The binder covers a mostly helical surface of the Ribonuclease P protein component from an Acidobacteriota bacterium, where aromatic and aliphatic side chains lie among charged ones. It is an 87-residue minibinder that meets this surface with two helices.

Target sequence: MKPQKLRNSKQFRRVYDHGKRFHAPYFSIFFLSNEEAVQRIGITVTRKIGSAVVRNRCKRRLREIIKQYFPAVTGDCEWEKIGLDMVINVRSSFIDSSFDELKKSFSKVVDRYYLSVFDEQQKKAVNEECE

Starting binder sequence: SPKTLIIRAHARNVTDKHMDFLISVVKRRDYRLLIREAVPLGGDVTRYVLELENDDGDQVIIEIISEPGGEEMKDVQNFIIDLLAAQ

Here is the predicted structure of the unmutated complex.
Amino acid sequence: MKPQKLRNSKQFRRVYDHGKRFHAPYFSIFFLSNEEAVQRIGITVTRKIGSAVVRNRCKRRLREIIKQYFPAVTGDCEWEKIGLDMVINVRSSFIDSSFDELKKSFSKVVDRYYLSVFDEQQKKAVNEECE
Amino acid sequence: SPKTLIIRAHARNVTDKHMDFLISVVKRRDYRLLIREAVPLGGDVTRYVLELENDDGDQVIIEIISEPGGEEMKDVQNFIIDLLAAQ
């Protein structure tokens, strides 16, 4: 399933205000679950990062990484069916890093987020059975 | 030439859903599942094995021994994610 874009300031603000922030060497990502079973991505590259050419290259490389990660999400597992809104803030270290290193770092962060969702779901299931 | 990553861990309270999660993580790296086993060994001990392979012939083999004295599965899952990211 192809991810959608976050489209307006209200969607971005909701993710910033209510999301969980994860730090990585090349970016910072806010994650917010949604109840619509869709993936939405917002990318922020501030003018501090560089020229418009540099910023557009960062966005292009990041979009390719996202494309490679999300087609592999099958939705076969309950935690993968939970929708996800992400806002990704690019750091300056992203600019000169290899595609492979960026892809590994992104995959690790998103896998850790899905683990946190999975873990919460397992704890809920255990509590419900005890009650 | 093809590479093989072998991961062994001891965990407690391992379930099929935990193994499903690990399969999904490795599949997102373009691997296919070849073998999935769960073999009771007695004494509340179960051996879980996953073998996955990609188009280049690289393999990931994950063996988890589920036993009462094992690690929290969340910590084992994080460990495996870290190892995969280091490849």
């Amino acid at each position: 399933m192809k991810p959608q874009k976050l489209r307006n300031s209200k969607q971005f603000r909701r993710v910033y205000d209510h999301g969980k922030r994860f730090h990585a060497p090349y970016f910072s990502i806010f994650f917010l679950s949604n109840e619509e079973a869709v993936q939405r991505i917002g990318i922020t590259v501030t003018r501090k990062i560089g020229s418009a050419v540099v910023r557009n290259r960062c966005k292009r490389r990041l979009r390719e990484i996202i494309k490679q990660y999300f087609p592999a999400v099958t939705g076969d597992c309950e935690w993968e069916k939970i929708g996800l809104d992400m806002v990704i803030n690019v750091r300056s270290s992203f600019i000169d890093s290899s595609f492979d290193e960026l892809k590994k770092s992104f995959s690790k962060v998103v896998d850790r987020y899905y683990l946190s969702v999975f873990d919460e779901q397992q704890k809920k299931a255990v509590n419900e059975e005890c009650e | 030439s093809p590479k093989t990553l072998i991961i062994r861990a001891h965990a407690r309270n391992v379930t099929d859903k935990h193994m499903d999660f690990l399969i999904s993580v490795v599949k997102r790296r373009d691997y296919r599942l070849l073998i999935r086993e769960a073999v009771p060994l007695g004494g509340d001990v179960t051996r879980y094995v996953l073998e996955l392979e990609n188009d280049d012939g690289d393999q990931v083999i994950i063996e988890i021994i589920s036993e009462p004295g094992g690690e929290e599965m969340k910590d084992v899952q994080n460990f495996i994610i870290d190892l995969l990211a280091a490849q």

Nothing here was measured in an experiment: the structures and the effects on binding are all computational predictions. Each variant is built on the running best and compared with it, beginning with the starting design. Mutations always refer to the binder.

Problem: How do F21N in the first helix and D82V in the second affect the starting design?

Solution: They are expected to reduce affinity sharply, and the variant has no reliable pose. In the starting design, F21 rests against target W79, Y114, L115 and F118, while D82 forms salt bridges with target K108 and R112. A small, polar asparagine is a poor substitute in an aromatic cluster, and valine cannot pair with a positive charge. Either loss could be responsible.

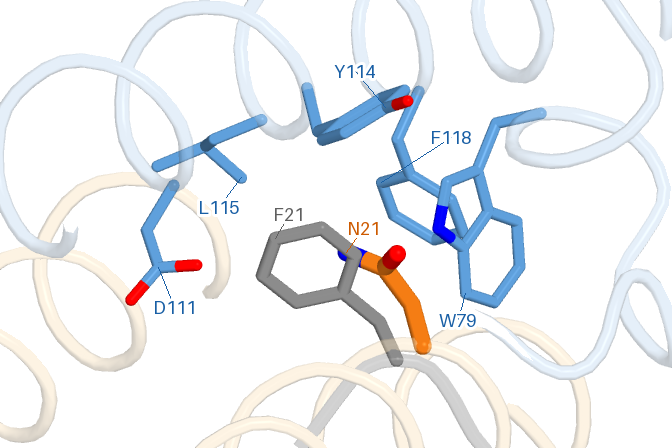
F21N laid onto the earlier pose near target W79, Y114, L115 and F118, with the old side chain gray, the new one orange and target residues blue. Only one of the repeated predictions is pictured each time, with dashes for its possible hydrogen bonds; the text follows the consensus of the predictions, so the two can differ.

Problem: What happens with N78M alone, in the second helix?

Solution: This mutation is expected to enhance affinity. Asparagine touches only target L115, whereas methionine lies against both L115 and R112. Its longer, flexible side chain probably suits the leucine and the hydrocarbon stem of the arginine. Although binder R28 loses contact with target V73, N78M is carried forward into the running best.

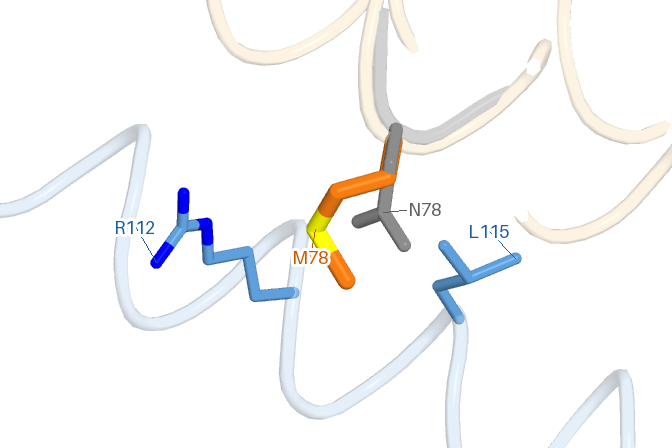
N78M beside target R112 and L115.

Problem: How does the second helix respond to Q77G with I81Y?

Solution: The variant is far inferior by the score, and its placement on the target is uncertain. In the running best, Q77 touches target L115, and I81 nestles among K108, D111, R112 and L115. Glycine removes a side chain and tends to loosen a helix, while tyrosine may be too bulky for the isoleucine's space. Their effects cannot be separated.

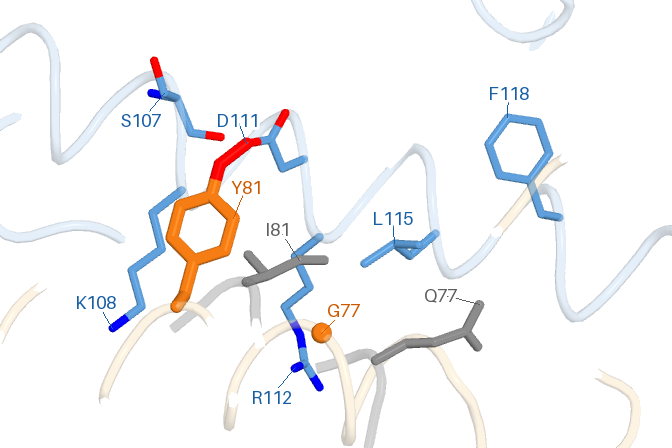
I81Y and Q77G, with target K108, D111, R112, L115 and F118.

Problem: What follows from R28L in the first helix and A85I in the second?

Solution: The pair is expected to hurt badly, leaving no dependable model of the complex. R28 ordinarily bridges to target E80 and D111 and leans on Y69 and A72. Leucine keeps some nonpolar surface but gives up the charge. A85 sits against target K108, where a branched isoleucine may also cause crowding.

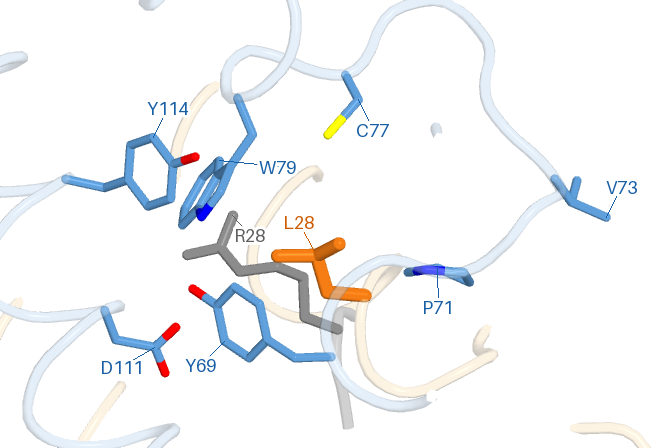
R28L with target Y69, V73, W79, D111 and Y114.

Problem: How do K74H and Q77T, both in the second helix, compare with the running best?

Solution: They underperform in silico. H74 gains contact with target L115, but the lysine's salt bridge to D119 becomes a hydrogen bond. T77 still touches L115, as glutamine does. Elsewhere, binder S24 meets target W79 and binder I81 loses target R112. Giving up the charge pair is a plausible cost, though threonine's poorer fit in helices may contribute.

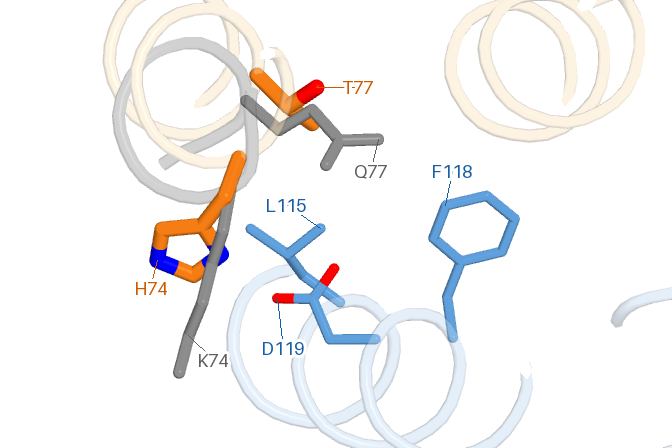
K74H and Q77T near target L115, F118 and D119.

Problem: What is the effect of R28E in the first helix with Q87R at the binder's C-terminus?

Solution: A large drop in affinity is predicted, and no pose can be trusted. R28E puts a negative charge where arginine pairs with target E80 and D111, so repulsion is a likely cause. Q87 makes a backbone hydrogen bond with target K104, and an arginine there would bring positive charge near that lysine, which could add to the loss.

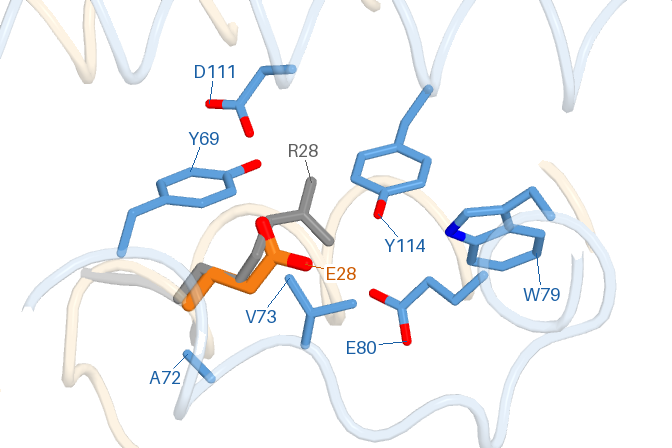
R28E laid onto the earlier pose, with target Y69, A72, E80 and D111.

Problem: How does the first helix fare with F21M and R28K?

Solution: This variant underperforms by a wide margin in silico and finds no convincing pose. Methionine remains hydrophobic but lacks the flat ring that F21 presents to target W79, Y114, L115 and F118. Lysine remains positive but lacks the broad guanidinium group with which R28 reaches both E80 and D111. For at least one of these positions, similar chemistry seems insufficient.

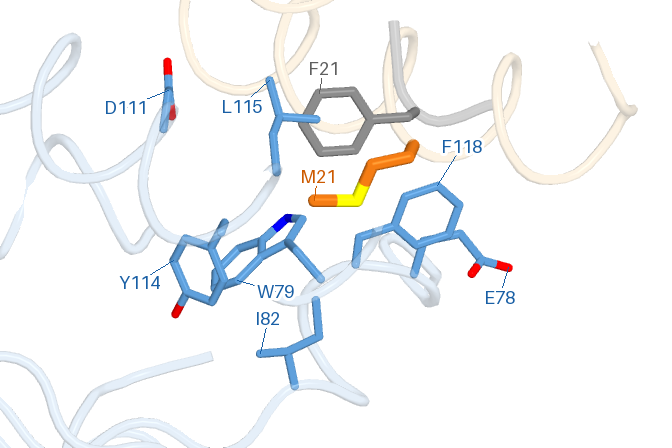
F21M among target E78, W79, Y114, L115 and F118.

Problem: What do E53R in the third strand and M78F in the second helix do?

Solution: The result is inferior by the score. Position 53 has no lasting contact with the target in either form, and F78 touches target R112 and L115 just as methionine does. Binder S24 gains contact with target W79, but binder K74 loses its salt bridge to target D119. The rigid ring may shift the helix, although an indirect effect of E53R cannot be excluded.

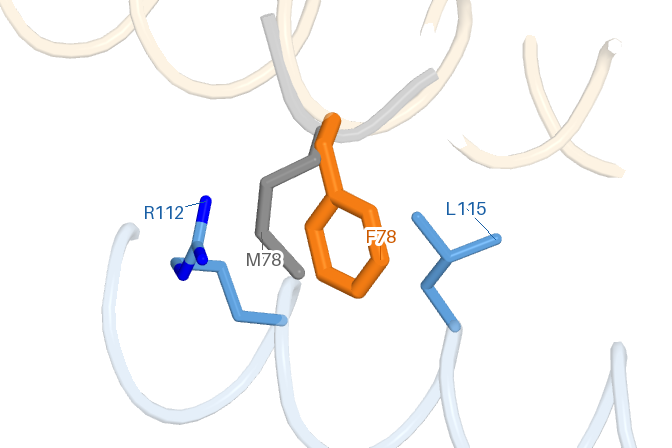
M78F beside target R112 and L115.

Problem: What comes of combining M78E and A85D in the second helix?

Solution: They are expected to reduce affinity greatly. Despite the positive charges nearby, neither acid forms a salt bridge. E78 keeps target L115 but loses R112, and D85 only grazes the K108 that alanine rests on. Binder I81 also loses target K108 and R112, and the bridge from binder K74 to target D119 disappears. This suggests that the helix sits less snugly when acids replace these nonpolar side chains.

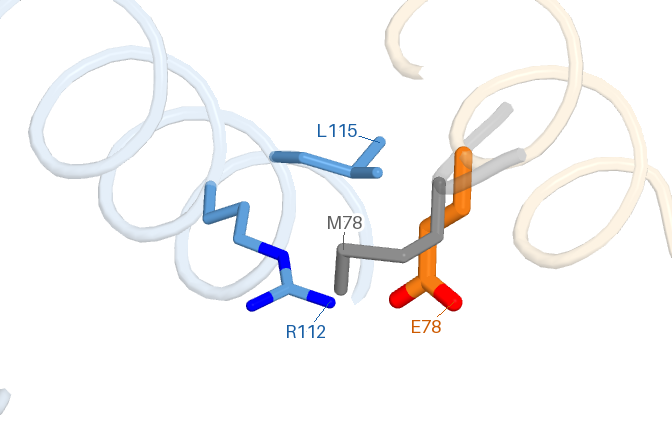
M78E beside target R112 and L115.

Problem: How do D30Y, in the loop after the first helix, and E37N, in the second strand, change the picture?

Solution: Together they are expected to help. D30 has no persistent target contact, but Y30 lies against target A72 and hydrogen-bonds to the backbone of Q68. Binder S24 gains a hydrogen bond to target W79, and binder R28 trades packing on target Y69 for V73. Position 37 stays out of steady contact. Tyrosine's ring and hydroxyl offer the likelier explanation, though neither mutation is tested alone. Both join N78M in the running best.

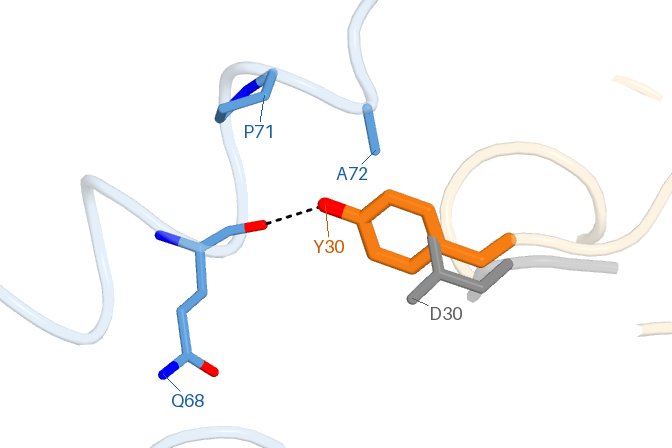
D30Y with target Q68, P71 and A72.

Problem: What does M78K do in the second helix of this running best?

Solution: It is expected to leave affinity about the same. Lysine only brushes target R112 and L115, where methionine packs, while binder K17 gains a salt bridge to target E78. That gain may offset the looser fit, or close packing at position 78 may be dispensable. The running best keeps methionine.

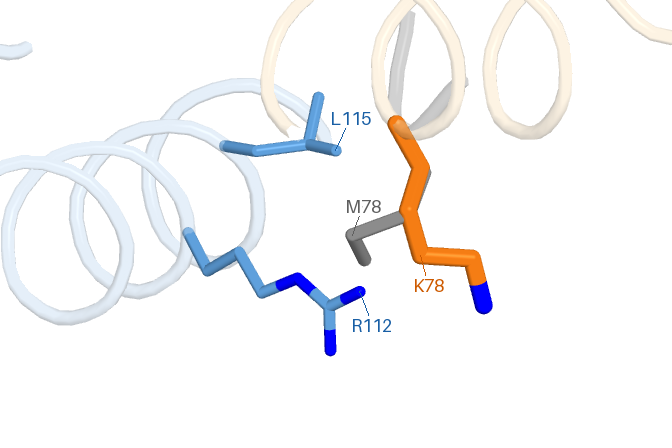
M78K beside target R112 and L115.

Problem: What is the outcome of V25P, within the first helix?

Solution: The mutation is expected to hurt. Valine scarcely reaches target D111, and proline instead meets W79. Binder F21 gains a backbone hydrogen bond to W79, but binder S24 loses its hydrogen bond to that residue. The salt bridges from binder R28 to target E80 and from binder R29 to target D111 also break, and binder D20 comes up against the like charge of target E78. Proline probably distorts the helix and misaligns its polar side chains.

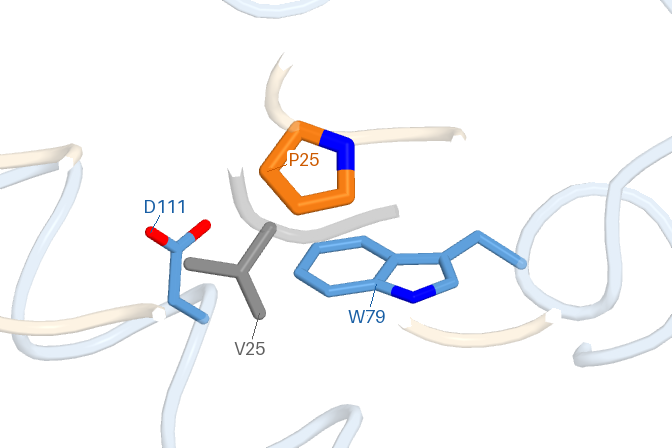
V25P near target W79 and D111.

Problem: How do D82E and A85M, late in the second helix, perform?

Solution: They are markedly inferior by the score. Although it keeps the charge, E82 has no stable target contact, so the aspartate's bridges to K108 and R112 are gone. M85 retains target K108 and adds S107. Among other shifts, binder R28 and Y30 both lose target A72. Either the longer acid or the bulkier methionine could be displacing the binder.

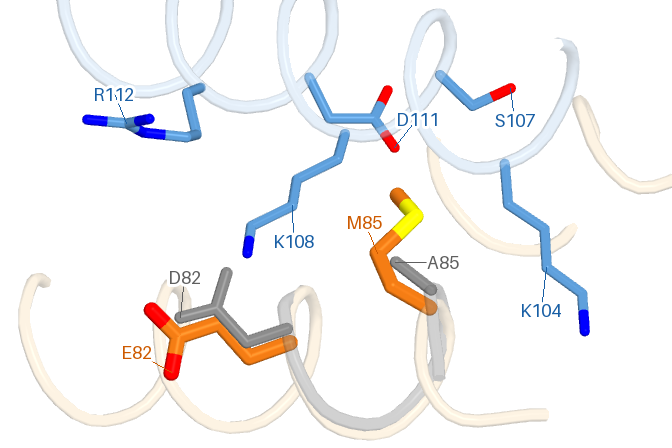
A85M and D82E with target K104, S107, K108, D111 and R112.

Problem: What about Q77W alone, in the second helix?

Solution: It is expected to reduce affinity substantially. Glutamine here touches target L115 and F118, but tryptophan keeps only L115. Binder R28 regains packing on target Y69, while binder S24 loses its hydrogen bond to target W79 and binder D82 no longer packs against target K108. The large ring apparently fits poorly, even beside hydrophobic neighbors.

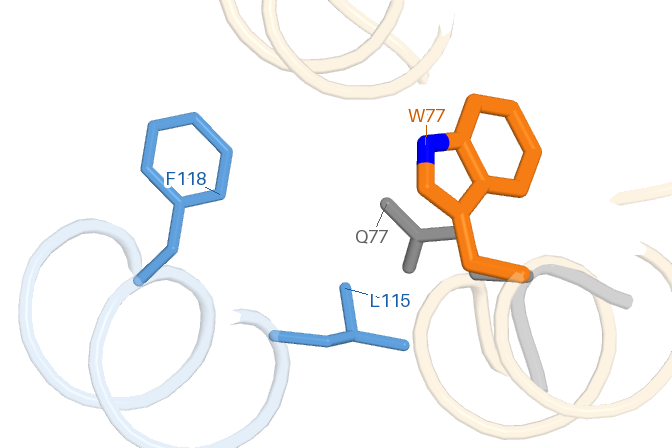
Q77W near target L115 and F118.

Problem: How do the adjacent second-helix mutations Q77M and M78Q fare?

Solution: The variant underperforms the running best in silico. M77 preserves the contacts with target L115 and F118, but Q78 makes only glancing contact with R112 and L115. Binder D82 loses its salt bridge to target K108, and the hydrogen bond between binder S24 and target W79 goes too. Since M78K loosens the same packing without a penalty, these lost polar contacts may matter more.

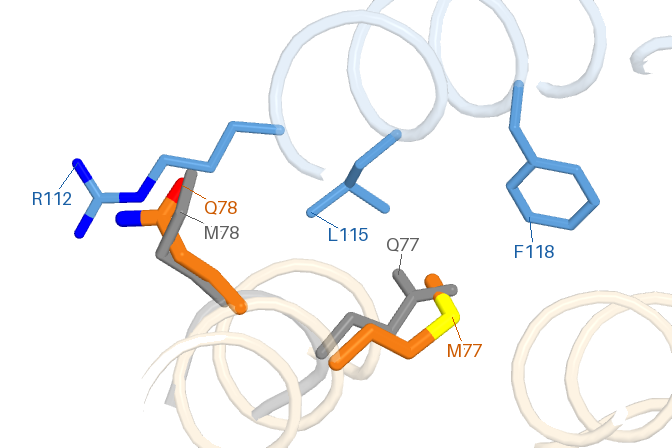
Q77M and M78Q with target R112, L115 and F118.

Problem: What results from F21Y in the first helix and I81K in the second?

Solution: The pair is expected to hurt severely, and the binder's position becomes unresolved. Tyrosine adds a hydroxyl where F21 sits among target W79, Y114, L115 and F118. Lysine replaces the compact, nonpolar I81 with a positive charge close to target K108 and R112. Both changes could be costly, and neither can be singled out.

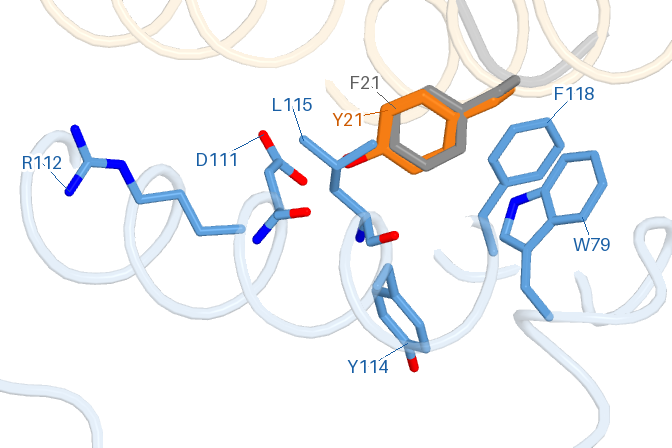
F21Y laid onto the earlier pose, with target W79, Y114, L115 and F118.

The best design overall carries D30Y, E37N and N78M. It is far superior to the starting design by the score, and its interface is predicted with confidence.

Final binder sequence: SPKTLIIRAHARNVTDKHMDFLISVVKRRYYRLLIRNAVPLGGDVTRYVLELENDDGDQVIIEIISEPGGEEMKDVQMFIIDLLAAQ

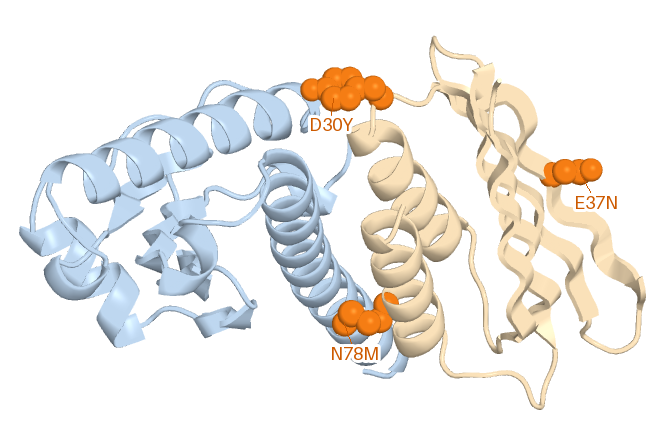
The final complex, with the target pale blue, the binder pale orange and the side chains that differ from the start as orange spheres.

The predictions favor a nonpolar center on the binder, with F21 against target W79, Y114, L115 and F118, and I81 against L115 and the stems of nearby charged residues. Around it they favor matched charges: binder R28 with target E80 and D111, R29 with D111, K74 with D119, and D82 with K108 and R112. Support for keeping F21, R28, K74, I81 and D82 comes from their contacts and from paired mutations, so their individual contributions remain uncertain.

At the margins, the predictions favor a long, flexible side chain at binder position 78, where methionine and lysine fare alike, along with glutamine at 77 and a small alanine at 85. Tyrosine at 30, introduced together with N37, extends the interface to target Q68 and A72. They disfavor proline at 25, tryptophan at 77, acids placed together at 78 and 85, and combinations that disturb the nonpolar center or break the salt bridges around it.